# Design review: a minibinder against a PadR-family regulator

The starting design is a helical minibinder of 72 residues that rests its second and third helices against a transcription regulator PadR N-terminal domain-containing protein from Anaerolineaceae. Every structure and effect reported here comes from computational prediction, not measurement.

Target sequence: MTEEFTGRPGRGMGRGHRHHQESGHGRGRGRAGRSGRHSLLAVRLVEPAVLVLVAEEARHGYTLLEELEKLGLKDLHPSKVYRTLRMMEDDLWIVSDWDADETQGPPRRVYRLTEEGKDVLCFWQKRLEENQQVVENILTRLREQPEQ

Starting design: QEDLDDLELAFKYLMEEIEEAAKSGATFEEMMELFEKPADRLEKEFPKSVWKHMFVLLEAAEREIEKLAAQQ

Co-folded model of the target and the binder:
């Protein structure tokens, strides 16, 4: 149990896809273009948010995008959410099937929680509680800032 | 309405390029790699109002790429 800082509890190695490599992010004139600091926070929370949403019931992917926004995770790009879902399925946290019974438009995927996903969600509950405390501590200190 | 039609047309053109790669023997993974960057660029060109439909098109594109790979 050594992975508490890399984001994917339970599974250990990211497979085939360790693109976190050396921080290629902040090099260019586009660094400030990630002005969505809120976007970075939202990306960190997508996995636990998806897990909780599919734990409630199986859901279409387009519904997940909508529900994530309702949770407050704003400005999540569809492609990032889509790739996150594929990664979570590769790690067996969720599973999907095509809903071929739809009579309108292209078929859509339905995502469901796995038993492995339930274990991952339990780890995320603890991490979210810890993060909540950190946020509250920061806010407490900010509210105590002296006037100038 | 017009943004949805434009988005669907843009995805159609993108998939035509992917189909040509399939004819040249591209694998599922190679076709997905060819698809991802252009799809990310399309997201930046369209308003948030079409993002739900864009998600549907992303899923449909993957399914189509699966079919193309299976035909080889």

Binder helix 3 supplies most of the interface. Its W51, F55 and L58 gather around target P78, with F55 reaching into a largely hydrophobic pocket. Further along, binder E59, E62, R63 and E66 meet a more polar surface that includes target Y82, R86, W98 and R109. On helix 2, binder D40 and E43 hydrogen bond to target S79, while K48 in the connecting loop pairs with target E69 and D75.

Each step mutates the current lead, initially the starting design, and is compared with it.

## Step 1: D40V

With D40V, predicted binding is about the same, and the mutation is not kept. The aspartate hydrogen bonds to target S79 and forms a salt bridge with target R83, whereas valine only grazes S79. These polar links seem to bring little net benefit, perhaps because water satisfies the same groups almost as well.

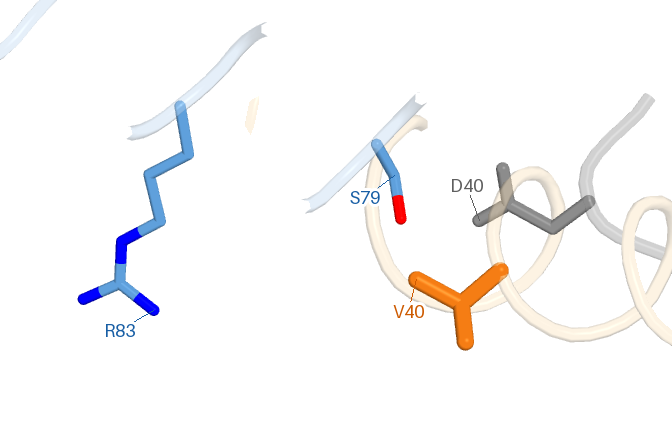
D40V beside target S79 and R83, with the old side chain in gray, the new one in orange and target residues in blue. Throughout, dashed lines are the polar contacts of just the one model drawn; the text counts only contacts that most of the models share.

## Step 2: E59G+R63K

E59G+R63K is expected to be a weaker binder and is set aside. Binder E59 lies against target Y82, W98 and R109, hydrogen bonding to Y111 and the R109 backbone. Glycine gives up nearly all of this, while lysine at 63 retains the arginine's contacts with target W98 and P107. The missing glutamate is the likelier cause, although this step does not separate the two mutations.

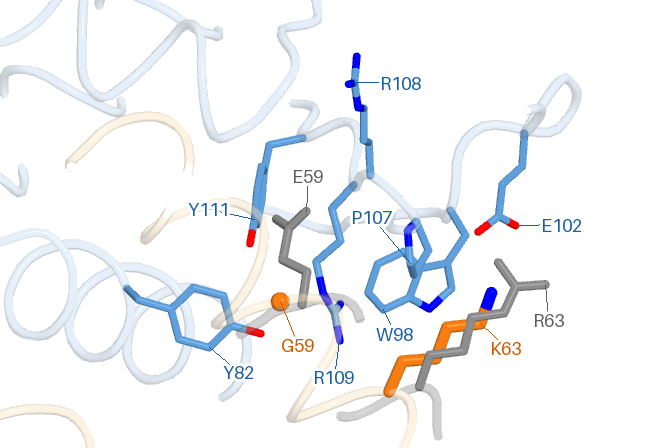
E59G+R63K among target residues including Y82, W98, P107, R109 and Y111.

## Step 3: W51F

W51F leaves expected binding essentially unchanged, so the current lead stays. Tryptophan spans target D75, L76, H77 and P78, but phenylalanine reaches only P78. Binder K48 also loses its bridge to target D75, while binder F55 picks up target Y62. An aromatic ring against the proline may be most of what this position needs.

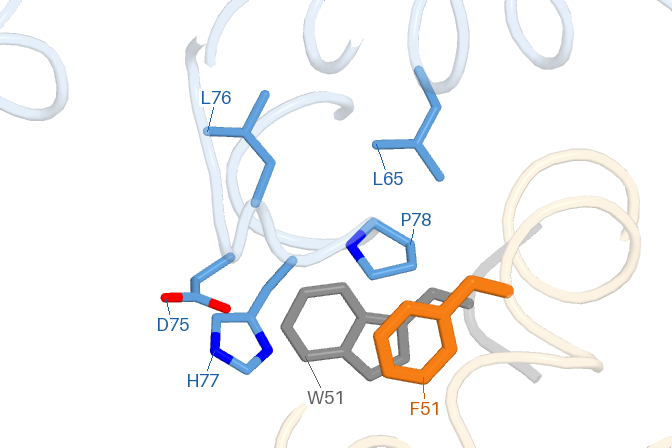
W51F with target L65, D75, L76, H77 and P78.

## Step 4: R63I

A weaker binder is predicted for R63I, which is dropped. Isoleucine still touches target W98 and P107 and adds R109, but its neighbors suffer: binder E59 loses contact with target W98, and binder E62 loses its salt bridge to target R109. A branched side chain here may disturb how those glutamates fit.

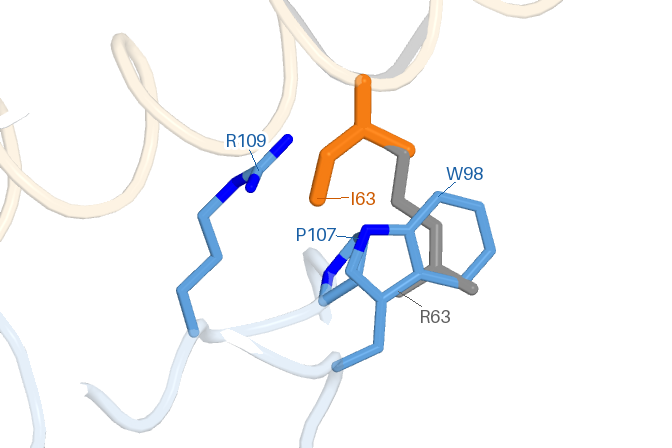
R63I near target W98, P107 and R109, with the old binder laid onto the new pose.

## Step 5: K48E+K52R

K48E+K52R is expected to bind more weakly, and neither mutation is kept. Glutamate at 48 forfeits the salt bridges to target E69 and D75, and binder W51 slips off D75 too. Arginine at 52 preserves the lysine's contact with target Y62 and its bridge to target E66. Reversing the charge beside an acidic patch is the more plausible cause, though it is not tested alone.

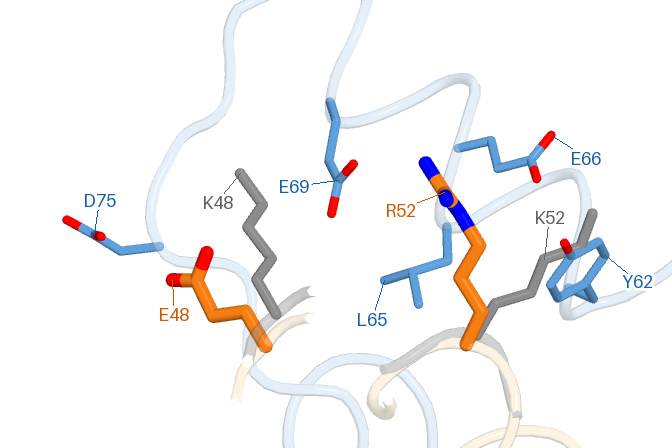
K48E+K52R facing target Y62, L65, E66, E69 and D75.

## Step 6: V56G

V56G gives a weaker predicted binder, so valine stays. It rests against target Y62 and R108, while glycine makes no lasting contact. The cost probably reflects lost packing, and perhaps also glycine's tendency to loosen a helix.

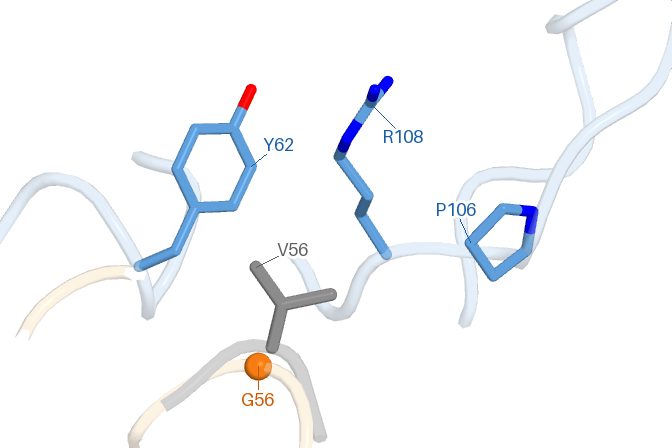
V56G next to target Y62, P106 and R108.

## Step 7: D40E+E43R

D40E+E43R is expected to be a far weaker binder and is discarded. Binder E43 hydrogen bonds to both the side chain and backbone of target S79, whereas R43 engages target H77 only. Glutamate at 40 keeps the bridge to target R83 but also lets go of S79. Losing all these bonds to the serine may explain the drop, as may added positive charge near target R83, but neither mutation can be singled out.

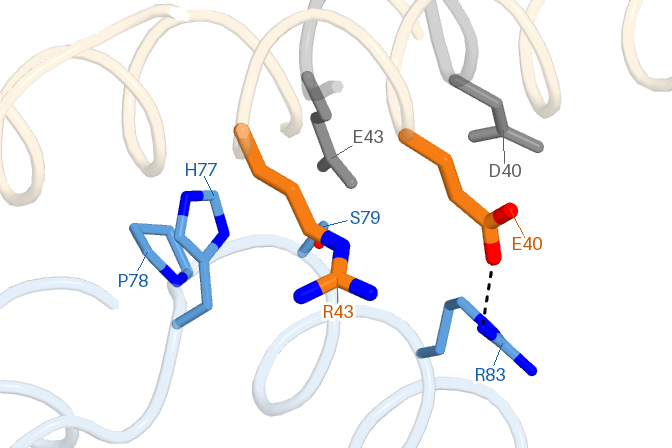
D40E+E43R around target H77, P78, S79 and R83.

## Step 8: F55L+E62F

Predicted binding is much weaker with F55L+E62F, and the current lead stands. Binder F55 ordinarily sits among target G61, P78, V81, Y82 and L85, while binder E62 hydrogen bonds to target Y82 and pairs with R86 and R109. The variant cannot be placed reliably on the target, so its contacts are unknown. An underfilled pocket and lost charge pairing could both contribute.

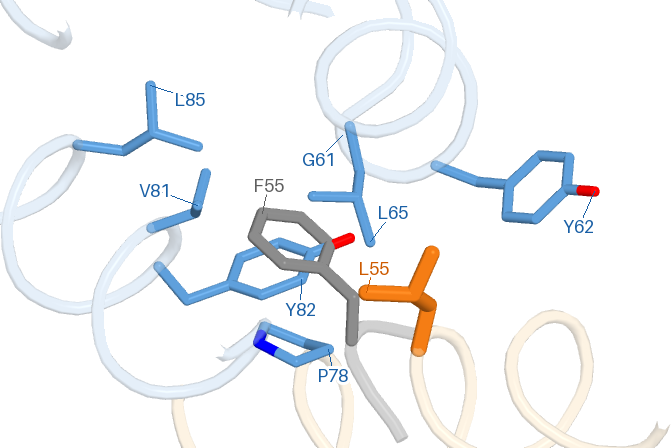
F55L amid target G61, Y62, L65, P78, V81, Y82 and L85.

## Step 9: E36D

E36D is expected to bind about as well as the current lead and is not adopted. Glutamate only brushes target R83, while aspartate forms a salt bridge with target R86. Elsewhere, binder F55 gains target Y62 and binder W51 loses target L76. As in step 1, a charge pair on this side of the interface appears to count for little.

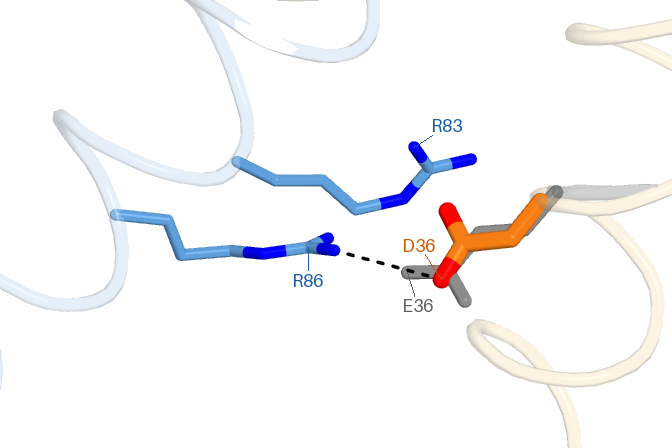
E36D alongside target R83 and R86.

## Step 10: D40A+L58M

D40A+L58M makes no clear difference to predicted binding and is left behind. Alanine gives up the polar links to target S79 and R83, while methionine covers target P78, S79 and Y82 just as leucine does. Target R86 switches partners from binder E62 to binder E36. The result suggests again that D40 is dispensable, and that position 58 accepts another hydrophobic residue of similar size.

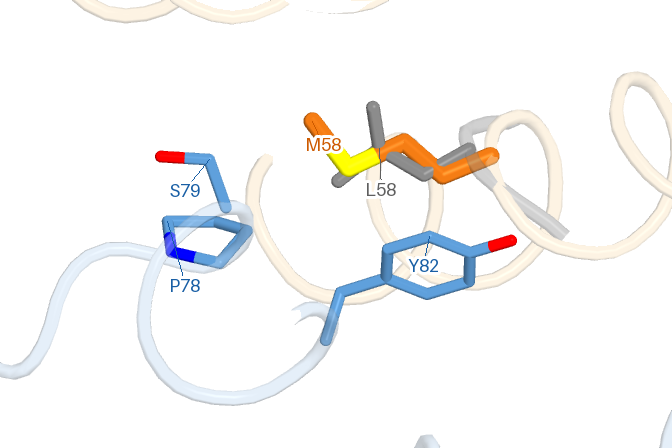
L58M against target P78, S79 and Y82.

## Step 11: K52T

K52T is expected to be a stronger binder and becomes the current lead. Threonine keeps the contact with target Y62 but gives up the salt bridge to target E66, and binder F55 now reaches Y62 as well. A compact side chain may let the helix settle against this tyrosine. However, the same F55 contact appears in steps 3 and 9 without benefit, so the contacts do not fully explain the gain.

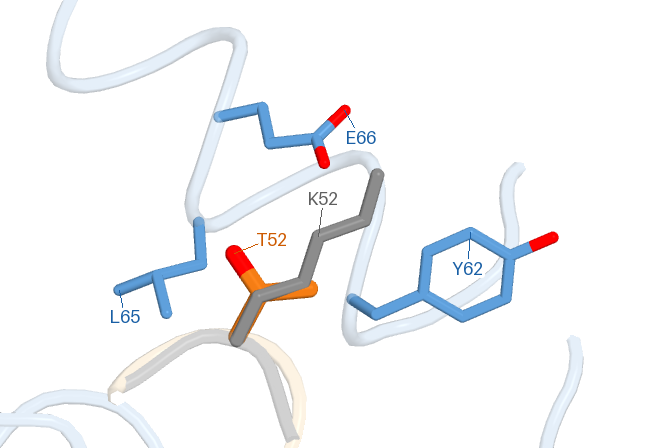
K52T beside target Y62, L65 and E66.

## Step 12: E36L

E36L strengthens predicted binding and is carried forward with K52T. The glutamate has no stable partner in the current lead, whereas leucine lies against target Y82. Binder M32 joins it there, and binder E66 gains a hydrogen bond to target W98. Since aspartate's salt bridge from this position changes little, covering the tyrosine ring with nonpolar surface seems more useful than pairing charges.

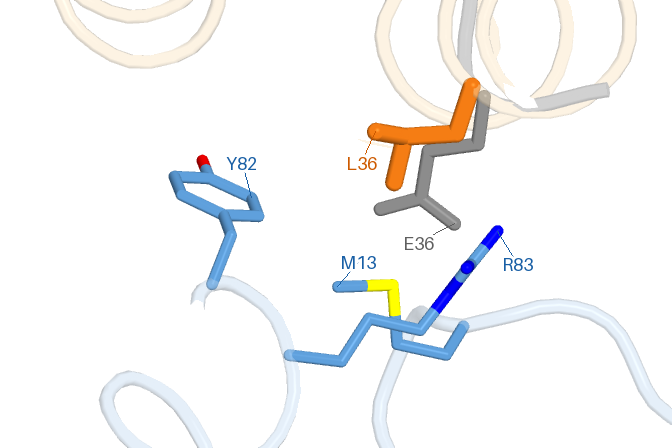
E36L near target M13, Y82 and R83, with the old binder superposed on the new pose.

## Step 13: E59D

A far weaker binder is expected from E59D, so glutamate is retained. Aspartate still touches target W98 and bonds to the R109 backbone, but it loses the hydrogen bond to target Y111 and the packing against Y82. The charge is unchanged and the side chain is just one methylene shorter, which suggests that this site depends on reach and precise geometry.

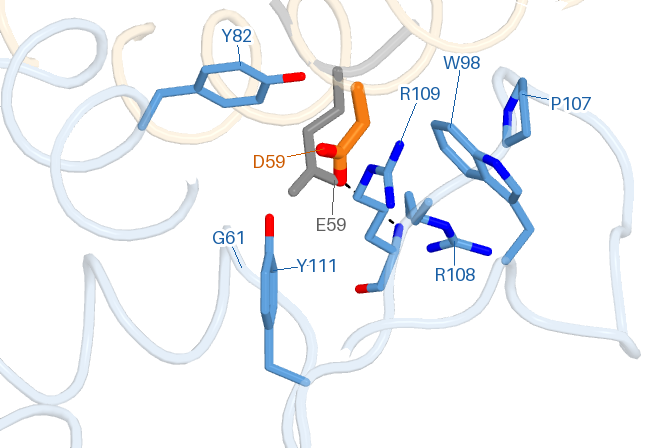
E59D among target residues including Y82, W98, R108, R109 and Y111.

## Step 14: E62V

E62V is predicted to weaken binding and is not kept. Valine touches target Y82 but cannot reproduce the glutamate's hydrogen bond to it, or the salt bridges to target R86 and R109. Binder M32, L36 and L58 all lose their packing on Y82 as well. The glutamate may help hold that tyrosine where other side chains can surround it.

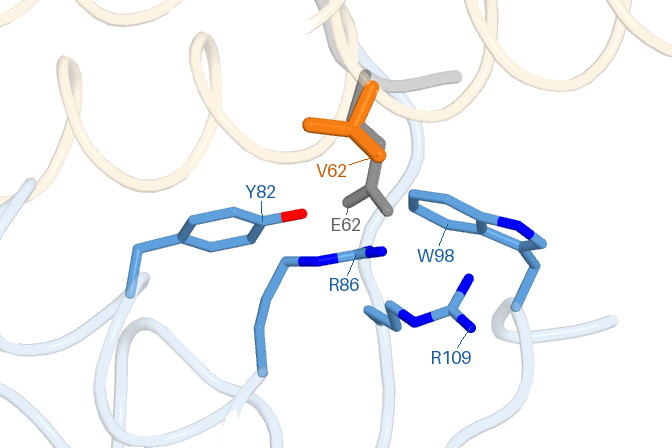
E62V with target Y82, R86, W98 and R109.

## Step 15: F55G+A60T

F55G+A60T is expected to be a much weaker binder, leaving the current lead in place. Before mutation, binder F55 fills the pocket between target Y62, P78 and Y82, and binder A60 touches target P107. Afterward, no dependable bound arrangement emerges. Both variants that replace F55 end this way, which points to the ring as an anchor, although each carries a second mutation.

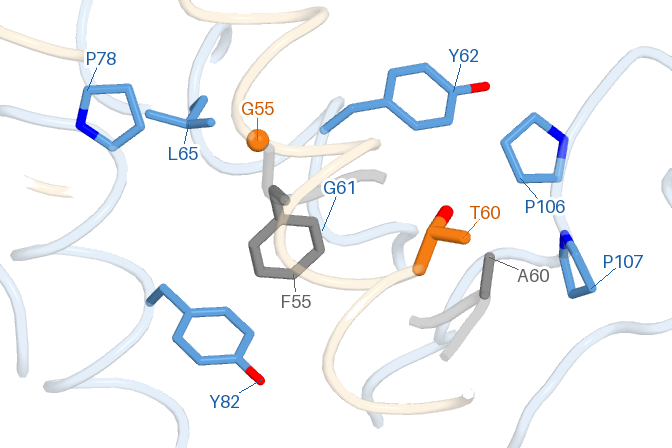
F55G+A60T near target residues including Y62, P78, Y82 and P107.

## Step 16: Q1S+E43S

With Q1S+E43S the design is expected to be a stronger binder, and both mutations join the current lead. Binder residue 1 has no persistent target contact in either form. Serine at 43 keeps the hydrogen bonds to the side chain and backbone of target S79, while giving up contacts with H77 and P78. Binder K44 now lies against target H77, and binder T52 hydrogen bonds to target E66.

E43S is the likelier contributor, perhaps because a short, neutral side chain makes these bonds at a lower cost in flexibility and hydration, but it is not tested alone.

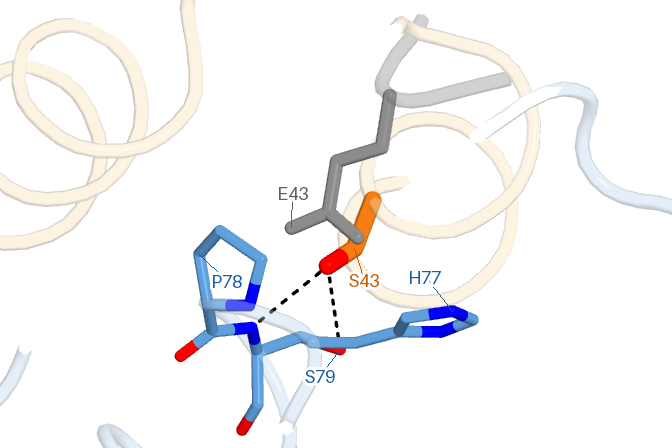
E43S beside target H77, P78 and S79.

## Step 17: A39R

Expected binding is far weaker after A39R, which is rejected. Alanine just skims target S79, whereas arginine brings its positive charge close to target R83. Binder L36 loses contact with that residue, and binder D40 and S43 each lose a hydrogen bond to target S79. Repulsion and added bulk probably unseat this part of helix 2.

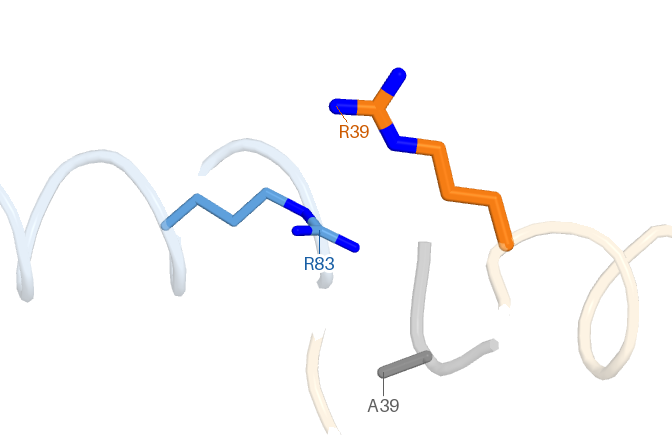
A39R and target R83, with the old binder overlaid on the new pose.

## Step 18: R63K

R63K is expected to be an equally good binder, more or less, and arginine stays. Both side chains lie along target W98 and P107, so either long, flexible, basic residue seems to serve. This supports the inference that E59G causes the decline in step 2.

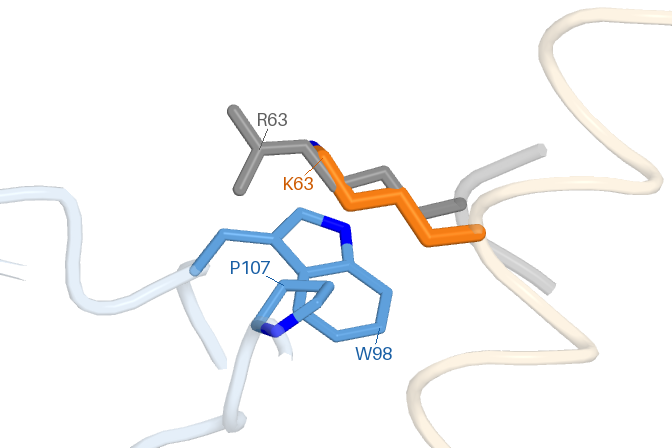
R63K against target W98 and P107.

## Step 19: E62Y+R63I

E62Y+R63I yields a far weaker predicted binder and is not adopted. The new tyrosine touches target Y82 and R86 but lacks the glutamate's hydrogen bond to Y82 and salt bridge to R109. Isoleucine retains target W98 and P107, yet binder E59 again loses W98. Given steps 4 and 14, both mutations probably contribute.

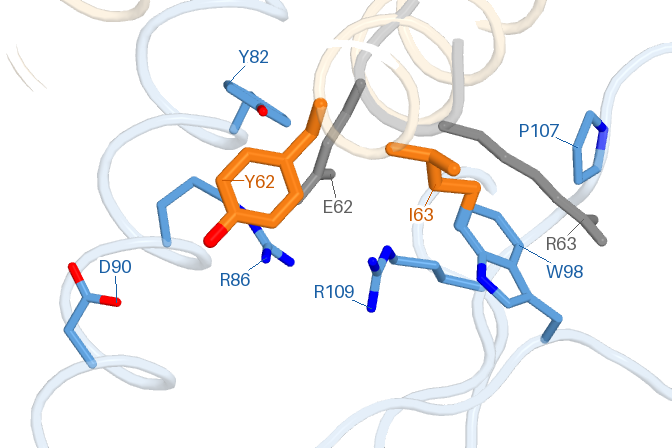
E62Y+R63I with target Y82, R86, D90, W98, P107 and R109.

## The final design and what the target wants

The best design overall is the lead from step 16, carrying Q1S+E36L+E43S+K52T. It is expected to be a far stronger binder than the starting design, and its interface is predicted with confidence.

Final design: SEDLDDLELAFKYLMEEIEEAAKSGATFEEMMELFLKPADRLSKEFPKSVWTHMFVLLEAAEREIEKLAAQQ

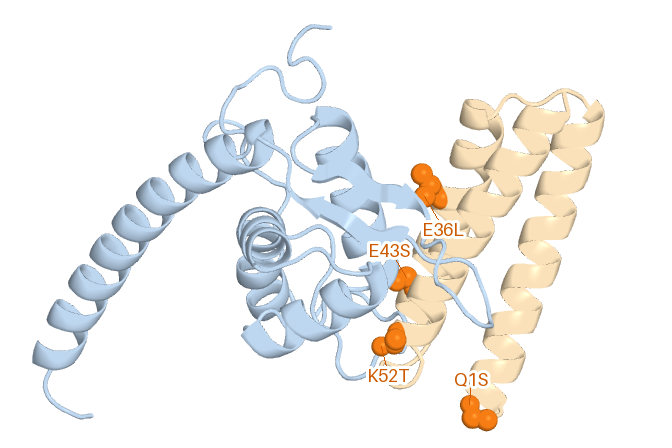
The final complex, with the target in pale blue, the binder in pale orange and side chains that differ from the start as orange spheres.

The predictions favor a hydrophobic center on binder helix 3. F55 fills the pocket lined by target G61, Y62, L65, P78, V81, Y82 and L85, though the evidence for its importance comes from paired mutations. Around it, the binder does well with an aromatic residue at 51, valine at 56 and leucine or methionine at 58.

Beside that center, they favor two binder glutamates. E59 has the length to reach both target Y111 and the R109 backbone, and E62 links target Y82 and R109. Binder position 63 suits arginine or lysine, and lysine at 48 complements target E69 and D75.

The predicted gains come at the margins: binder threonine at 52 beside target Y62, leucine at 36 against target Y82 and, probably, serine at 43 bonded to target S79. Salt bridges from binder positions 36, 40 and 52 appear optional. The predictions argue against shortening E59, replacing E62 with a nonpolar or aromatic residue, trimming the side chains at 55 or 56, placing isoleucine at 63, or crowding target S79 and R83 with an arginine from helix 2.